The target is a DUF985 domain-containing protein from the fungal family Russulaceae, and the sequence used here may be just one domain of it.

Target sequence: MTATTTDELSFPRYVYKILSEEPPNPLSYNLPLTPLDKQDGFIHLSCGWRVPQTAALYFGSYTTIWLLRIDTSVAQAEDAHFKWGDPGCIHMYSHDETRWARMGDGVVVAVRKVEKGAEEEWGRLLNLVVEEGWLVGG

The starting design was a 67-residue minibinder: QPPPIEYKYRILQVDGLTINVLVQIQGDKITVYARTSKNRPVSDEVKEAIREFLKSKGLKDVEFKEL

Predicted complex (target, then binder):
Amino acid sequence: MTATTTDELSFPRYVYKILSEEPPNPLSYNLPLTPLDKQDGFIHLSCGWRVPQTAALYFGSYTTIWLLRIDTSVAQAEDAHFKWGDPGCIHMYSHDETRWARMGDGVVVAVRKVEKGAEEEWGRLLNLVVEEGWLVGG
Amino acid sequence: QPPPIEYKYRILQVDGLTINVLVQIQGDKITVYARTSKNRPVSDEVKEAIREFLKSKGLKDVEFKEL
């Protein structure tokens, strides 16, 4: 059994923002920063396989969330760079320390509203979204 | 003062399976988080293939962990 690589020393092509409030439709060029992002000075993102766990840990009180798929190639072509945080967590920065990396239409390439029942868990529900192929790990 | 943490990310093909591999390096400690494209744990056989690949890249004595 031999392992081969299709991508070396890179971040995932797609990473995800989880929102507890509905984004504008159609998406604005700049989406508002969350309070946590403002506090920390970078945009908090998750790779696709981490989204179920992140939602379970931090979004349990919400029965509706929105997943934004971010194309890291588009973001990097503009001005973004990325750093890993905790395993599966990704932080997005501008190369210009005085500015924020843009998150909005074009960089965000898809939006998915997800709903759960009050007694359901995000982890299990969102793992189905991974299995479906909408939350892409790589 | 603890050593800084560095991450490396790989998408590997192992016997027809697409595996997402995140390698965490802190000093001499190397931890691997590996998931199939369906976000499932990898088999022991796939873990051994990942060990061989990482060893070929100079990353030895890795420990597998689940999130």
């Amino acid at each position: 059994m031999t392992a081969t690589t299709t991508d070396e020393l890179s971040f995932p092509r797609y990473v995800y923002k989880i929102l507890s409030e509905e984004p504008p439709n159609p998406l604005s060029y700049n989406l508002p920063l969350t309070p946590l992002d403002k506090q920390d000075g970078f945009i908090h993102l998750s790779c696709g396989w981490r989204v179920p766990q992140t939602a379970a840990l931090y979004f349990g009180s919400y029965t509706t969330i929105w997943l934004l798929r971010i194309d890291t190639s588009v973001a990097q072509a503009e001005d973004a760079h990325f750093k890993w945080g905790d395993p599966g967590c990704i932080h997005m920065y501008s190369h210009d320390e005085t500015r924020w990396a843009r998150m909005g239409d074009g960089v965000v390439v898809a939006v998915r509203k997800v709903e759960k029942g009050a007694e359901e868990e995000w982890g299990r529900l969102l793992n189905l979204v991974v299995e479906e192929g909408w939350l892409v790990g790589g | 003062q603890p050593p800084p943490i560095e991450y490396k990310y790989r998408i590997l093909q192992v016997d027809g399976l697409t595996i997402n591999v995140l390698v965490q390096i802190q000093g001499d400690k190397i931890t691997v988080y590996a998931r199939t494209s369906k976000n499932r744990p990898v088999s022991d056989e796939v873990k051994e293939a990942i060990r061989e690949f990482l060893k070929s890249k100079g990353l030895k004595d890795v420990e597998f962990k689940e999130l």

The site on the target comprised its N-terminal stretch, Met1 to Pro12, a patch formed by Trp49, Trp84 and Pro87, and C-terminal residues from Asn127 to Gly138. The binder's first strand paired with the target's N-terminal strand, its other strands faced the tryptophan patch, and its helix lay near the target's first few residues. All structures here were computed, and every statement about binding is a prediction from a modelled interface, not a measurement.

Trial 1 put proline in place of the binder's Asp15 and isoleucine in place of Leu67. Predicted affinity was essentially unchanged. Proline kept the contact with the target's Met1, while isoleucine reached beyond the target's Trp49 to Arg50, Gln53 and Pro87. That wider reach brought no net gain, and the starting design remained the best design so far.

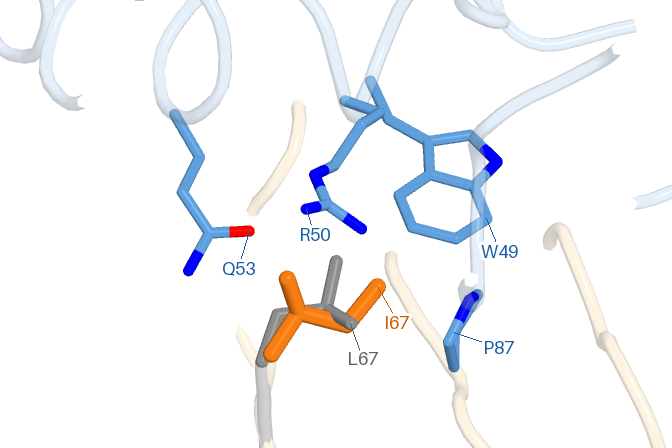
Isoleucine (orange) in place of the binder's Leu67 (gray), with the target's Trp49, Arg50, Gln53 and Pro87 (blue). Only one of the repeated predictions is pictured each time, with dashes for its possible hydrogen bonds; the text goes by what most predictions agree on, which may be fewer bonds.

Trial 2 used histidine in place of Tyr7, lysine in place of Leu12 and leucine in place of Glu45. Together they were predicted to weaken binding. Tyr7 had rested against the target's Trp84 and Pro87 and hydrogen-bonded to the Gly85 backbone, a span that the shorter histidine may not cover. The variant could not be placed reliably on the target, so its new contacts were unknown.

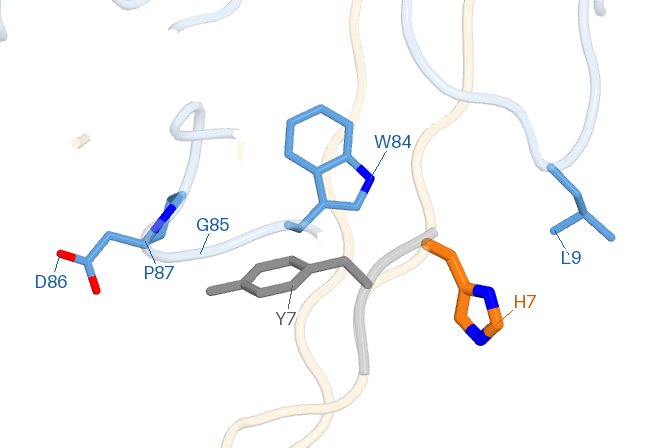
Histidine in place of Tyr7, laid onto the earlier design's pose, near the target's Trp84, Gly85 and Pro87.

With lysine in place of Tyr33 and phenylalanine in place of Leu67, trial 3 gave a poorer predicted binder. The original residues had touched the target's Pro87 and Trp49, respectively. Aromatic rings sit well against proline, and a flexible, charged lysine may have been a poor substitute, though no dependable model of the complex emerged to support this.

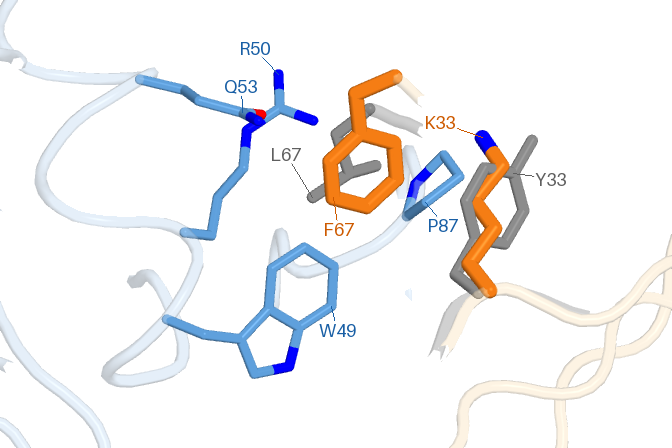
Phenylalanine in place of Leu67 and lysine in place of Tyr33, with the target's Trp49, Gln53 and Pro87.

In trial 4, serine went in place of Tyr9 and histidine in place of Asn39. The predicted effect was negative, and the binder's position became uncertain. Tyr9 had lain against the target's Pro12 and Trp84 and hydrogen-bonded to the Gly137 backbone; serine is too small to do the same. Asn39 had hydrogen-bonded to the target's Asn127 and the Trp49 backbone, so either replacement could have been costly.

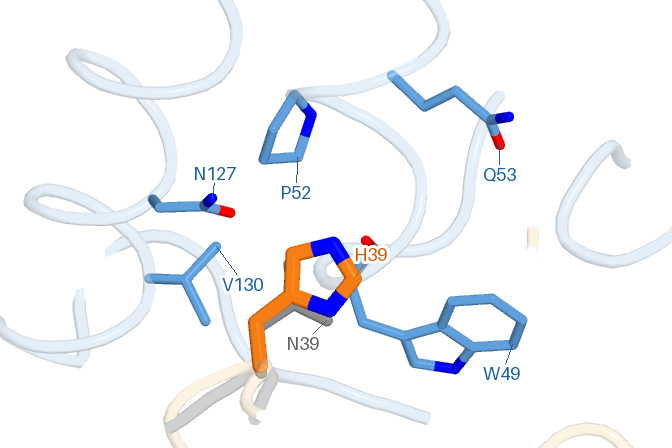
Histidine in place of Asn39, with the target's Trp49, Asn127 and Val130.

Trial 5 tried threonine in place of Tyr9 and valine in place of Asp15, and predicted affinity decreased. Threonine suits a strand and carries a hydroxyl, but has neither tyrosine's broad ring nor its reach. With no trustworthy arrangement to inspect, that loss could not be separated from the change beside the target's Met1.

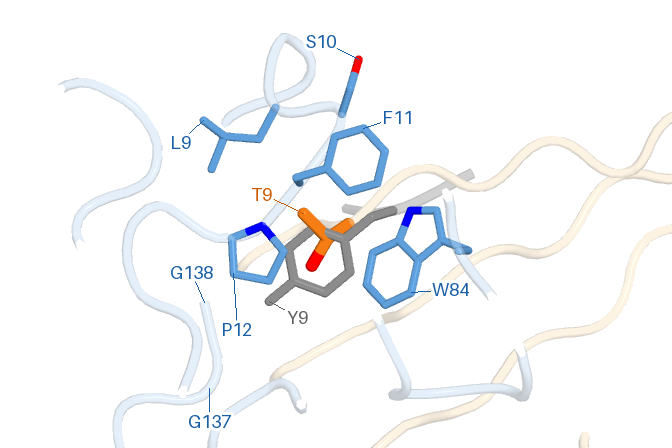
Threonine in place of Tyr9, with the target's Leu9, Pro12, Trp84 and Gly137.

Trial 6 paired phenylalanine in place of Tyr9 with valine in place of Glu45. This was a poorer predicted binder, again without a settled position. Phenylalanine keeps the ring, so the missing hydroxyl may have mattered, although Glu45, which had touched the target's Met1, changed too.

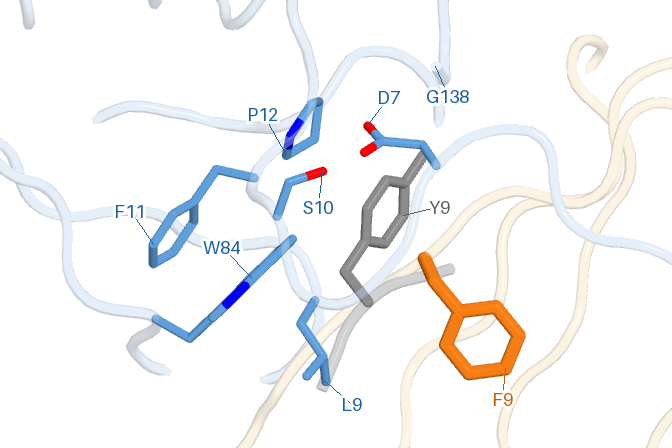
Phenylalanine in place of Tyr9, laid onto the earlier design's pose, with the target's Leu9, Pro12 and Trp84.

Trial 7 introduced histidine in place of Ile11, lysine in place of Asp15 and tryptophan in place of Leu67. The combination was predicted to weaken binding. Ile11 had made backbone hydrogen bonds with the target's Thr5 and Thr6. Histidine has the same backbone but favors strands less, which might have loosened the pairing; the model was too uncertain to tell.

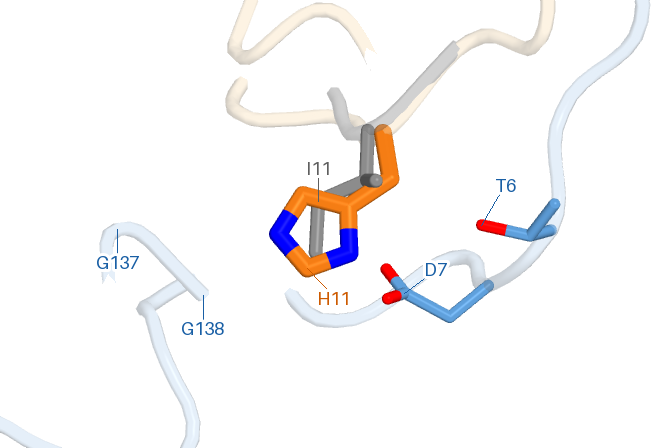
Histidine in place of Ile11, with the target's Thr6, Asp7 and Gly138.

Trial 8 placed asparagine in place of Gln1, tyrosine in place of Arg10 and isoleucine in place of Phe53. Predicted affinity increased greatly. Position 1 made no lasting contact before or after. Tyr10 lay against the target's Glu8 as arginine had, and Ile53 kept the target's Ala3 but lost Thr5.

Elsewhere, the binder's Lys8 gained a salt bridge to the target's Glu8, and Tyr9 gained a hydrogen bond to the target's Trp49, while Ile11 gave up contacts with the target's Thr5 and Gly138. Tyrosine favors strands and may have steadied the pairing, but no replacement was isolated. All three were carried forward in the new best design so far.

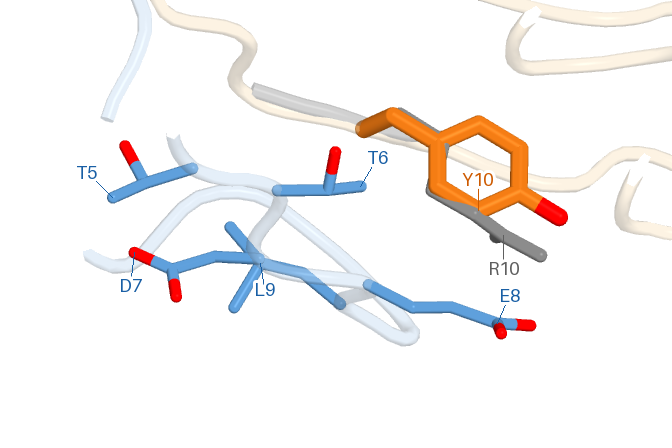
Tyrosine in place of Arg10, beside the target's strand from Thr5 to Leu9, including Glu8.

Trial 9 had leucine in place of Tyr10 and aspartate in place of Leu22. The predicted effect was strongly negative, and no reliable complex emerged. Leu22 had nestled among the target's Trp49, Trp84 and Pro87. Burying a carboxylate there would mean stripping away its water with little in return, a plausible cause alongside the loss of the ring beside the target's Glu8.

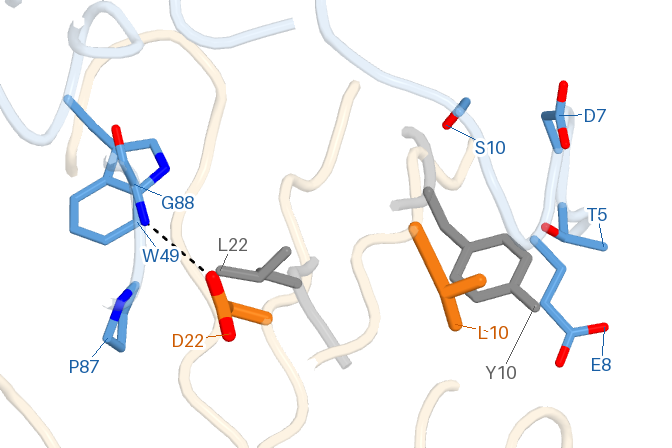
Aspartate in place of Leu22 and leucine in place of Tyr10, with the target's Glu8, Trp49 and Pro87.

Trial 10 combined phenylalanine in place of both Tyr7 and Tyr9 with tyrosine in place of Asp15. It gave a much poorer predicted binder. Both phenylalanines still touched the target's Trp84, but position 7 lost its hydrogen bond to the target's Gly85, and position 9 lost those to Trp49 and Gly137. Tyr15 only grazed the target, forfeiting aspartate's hydrogen bonds with Thr2. The pattern suggested that ring contact alone could not make up for these polar links.

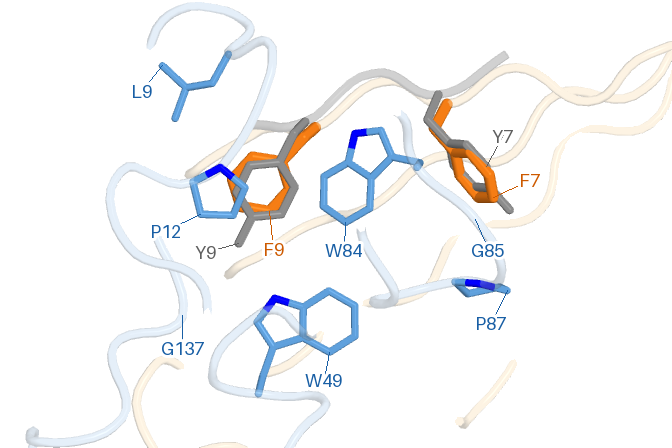
Phenylalanine in place of Tyr9 and Tyr7, with the target's Trp49, Trp84, Gly85 and Gly137.

In trial 11, arginine stood in place of both Tyr7 and Glu45, and predicted affinity decreased sharply. Glu45 had only brushed the target's Met1, so losing Tyr7's fit against the target's Trp84 and Gly85 seemed the likelier cause. The added positive charge might also have contributed, and the variant's placement was too doubtful to decide.

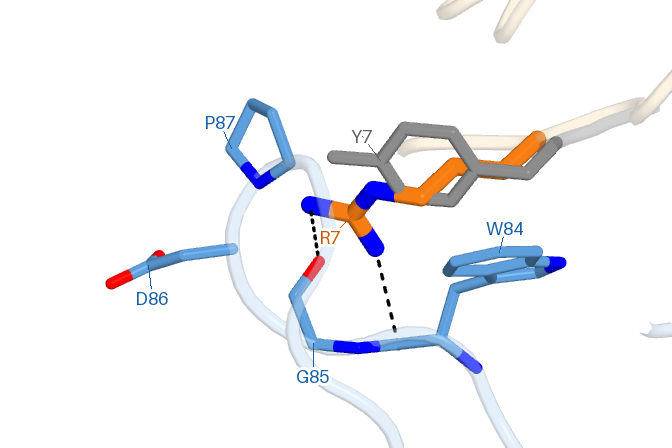
Arginine in place of Tyr7, with the target's Trp84, Gly85, Asp86 and Pro87.

Trial 12 set histidine in place of Leu22 and isoleucine in place of Lys38. These were predicted to weaken binding greatly. His22 hydrogen-bonded to the target's Trp49 and Gly138 but left Pro87, while the binder's Tyr9 lost its bonds to Trp49 and Gly137 and shifted toward Gly138. Ile38 still touched the target's Glu131, without lysine's hydrogen bond to its backbone. A polar ring at position 22 may have displaced better interactions than it supplied.

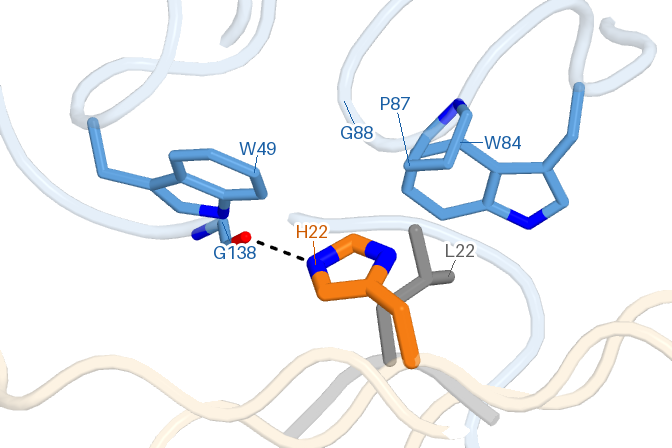
Histidine in place of Leu22, with the target's Trp49, Trp84, Pro87 and Gly138.

Trial 13 brought valine in place of Tyr9, tyrosine in place of Asn39 and asparagine in place of Lys57. The result was a far poorer predicted binder whose position could not be established. Lys57 had made no persistent contact, which pointed toward the other replacements. Valine lacks Tyr9's ring and hydroxyl, and tyrosine may have been too bulky for Asn39's spot between the target's Trp49 and Val130.

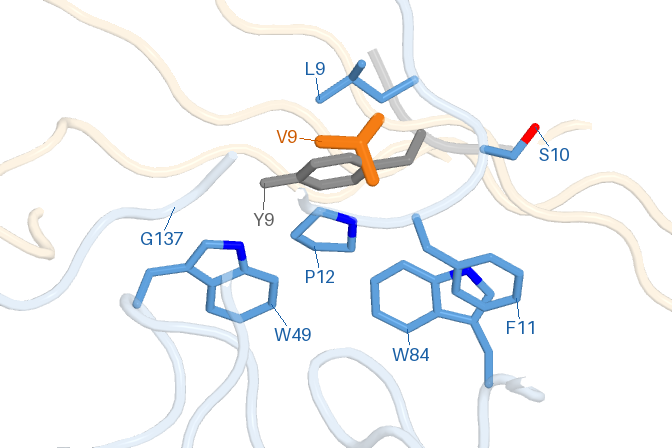
Valine in place of Tyr9, with the target's Pro12, Trp49, Trp84 and Gly137.

Trial 14 used glutamate in place of Arg40 and tyrosine in place of Ile53, and the pair was predicted to strengthen binding. Tyr53 covered the target's Thr5 as well as Ala3, as the original phenylalanine had. Position 40 lost its salt bridge to the target's Glu131, and the binder's Lys8 lost its own to Glu8. Exposed salt bridges often contribute little, so the broader ring may have outweighed them, though neither replacement was tried alone. Both were kept in the new best design so far.

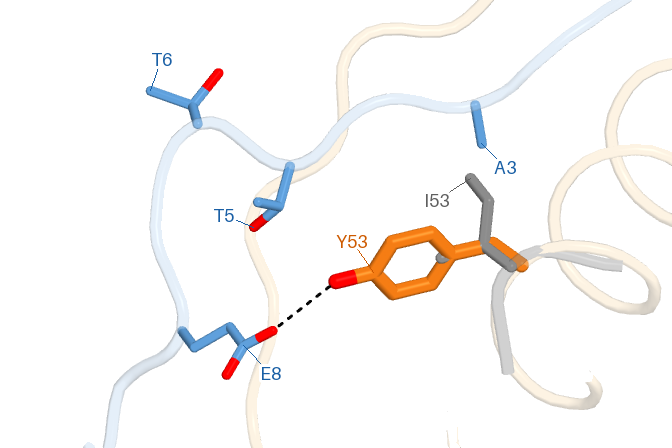
Tyrosine in place of Ile53, with the target's Ala3, Thr5, Thr6 and Glu8.

Trial 15 took leucine in place of Tyr7, arginine in place of Leu12 and histidine in place of Glu52. Predicted affinity decreased steeply. Leucine could not reproduce Tyr7's side-chain hydrogen bond to the target's Gly85, and arginine put a charge where Leu12 had met the target's Thr5. Glu52 had been only marginally involved. These remained inferences, since the complex was not modelled convincingly.

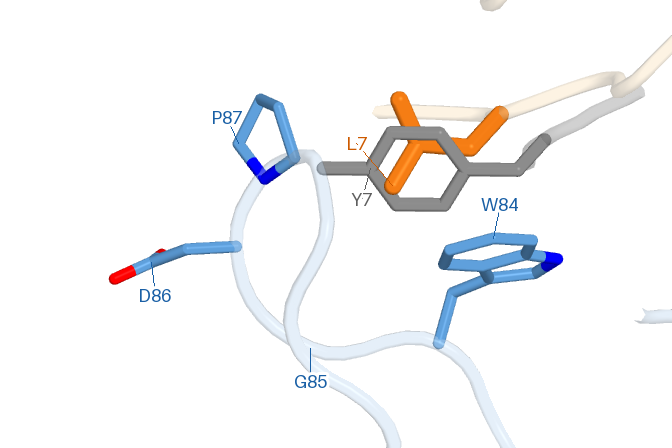
Leucine in place of Tyr7, with the target's Trp84, Gly85 and Pro87.

Trial 16 put phenylalanine in place of both Tyr10 and Asp15, and tyrosine in place of Asn39. The predicted effect was heavily negative, with no credible placement. The old residues at 10 and 15 had touched the target's Glu8 and Met1. As in trials 4 and 13, a ring had displaced Asn39's compact amide, consistent with a need for small, polar chemistry beside the target's Trp49 and Asn127.

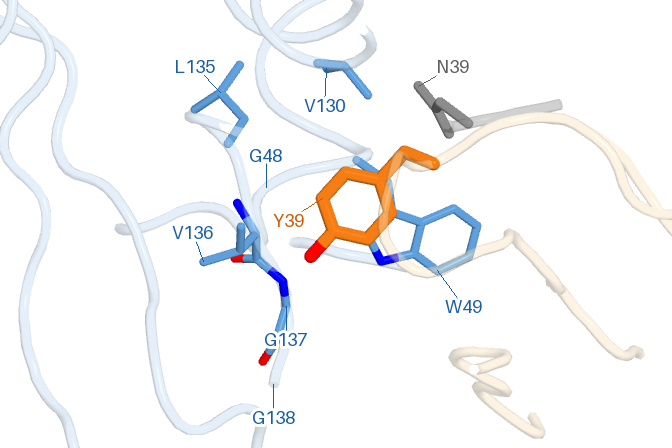
Tyrosine in place of Asn39, with the target's Trp49, Val130 and Gly137.

Trial 17 tried leucine in place of Tyr9, tyrosine in place of Asp15 and alanine in place of Val46. They were predicted to weaken binding substantially. The new leucine kept the backbone pairing with the target's Leu9 and still touched Pro12, but lost Phe11, Trp84 and the hydrogen bonds to Trp49 and Gly137. Tyr15 moved from the target's Met1 to Thr2, and the binder's Val14, Glu45 and position 46 also lost touch with Met1. Both ends of the paired strand appeared to suffer.

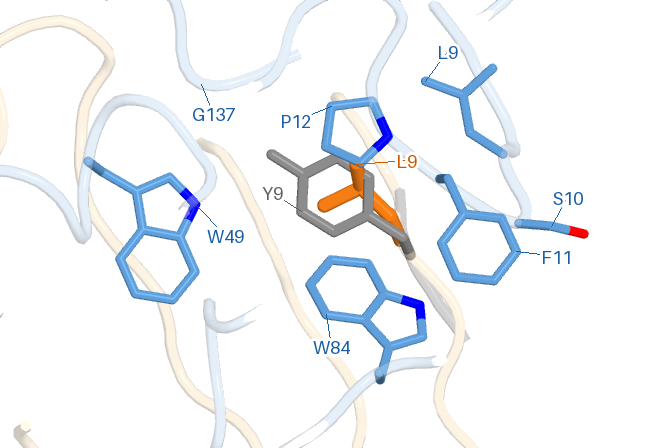
Leucine in place of Tyr9, with the target's Phe11, Pro12, Trp49, Trp84 and Gly137.

The best design overall came from trial 14 and was a far better predicted binder than the start, with a confidently modelled interface. It carried asparagine in place of Gln1, tyrosine in place of Arg10, glutamate in place of Arg40 and tyrosine in place of Phe53.

Final sequence: NPPPIEYKYYILQVDGLTINVLVQIQGDKITVYARTSKNEPVSDEVKEAIREYLKSKGLKDVEFKEL

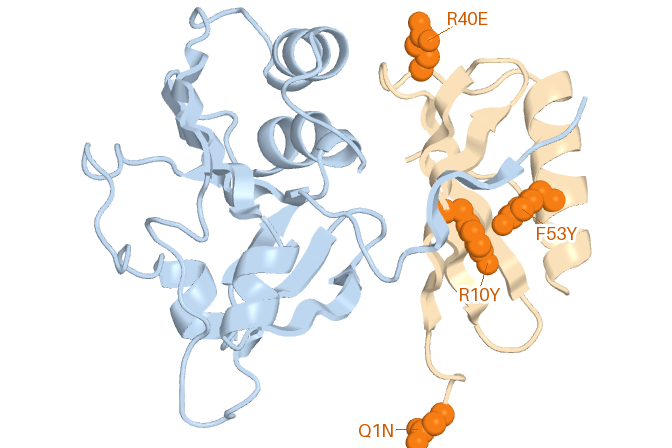
The whole final complex, with the target pale blue, the binder pale orange and side chains that differ from the start as orange spheres.

Because replacements always came in groups, the preferences at single positions remained inferences. The predictions favored a binder strand, roughly positions 9 to 13, paired with the target's Thr4 to Leu9. They favored tyrosine at binder positions 7 and 9, with rings against the target's Trp84 and hydroxyls within reach of Gly85, Trp49 and Gly137. They also favored nonpolar leucine at 22 in the target's tryptophan patch and a compact asparagine at 39 near Asn127. Tyrosines at 10 and 53, against the target's Glu8 and its Ala3 and Thr5, accompanied the gains, whereas the salt bridge from position 40 appeared dispensable. The changes to avoid, by these predictions, were shrinking Tyr7 or Tyr9 or removing their hydroxyls, putting a charged or polar side chain at 22, and putting a ring at 39.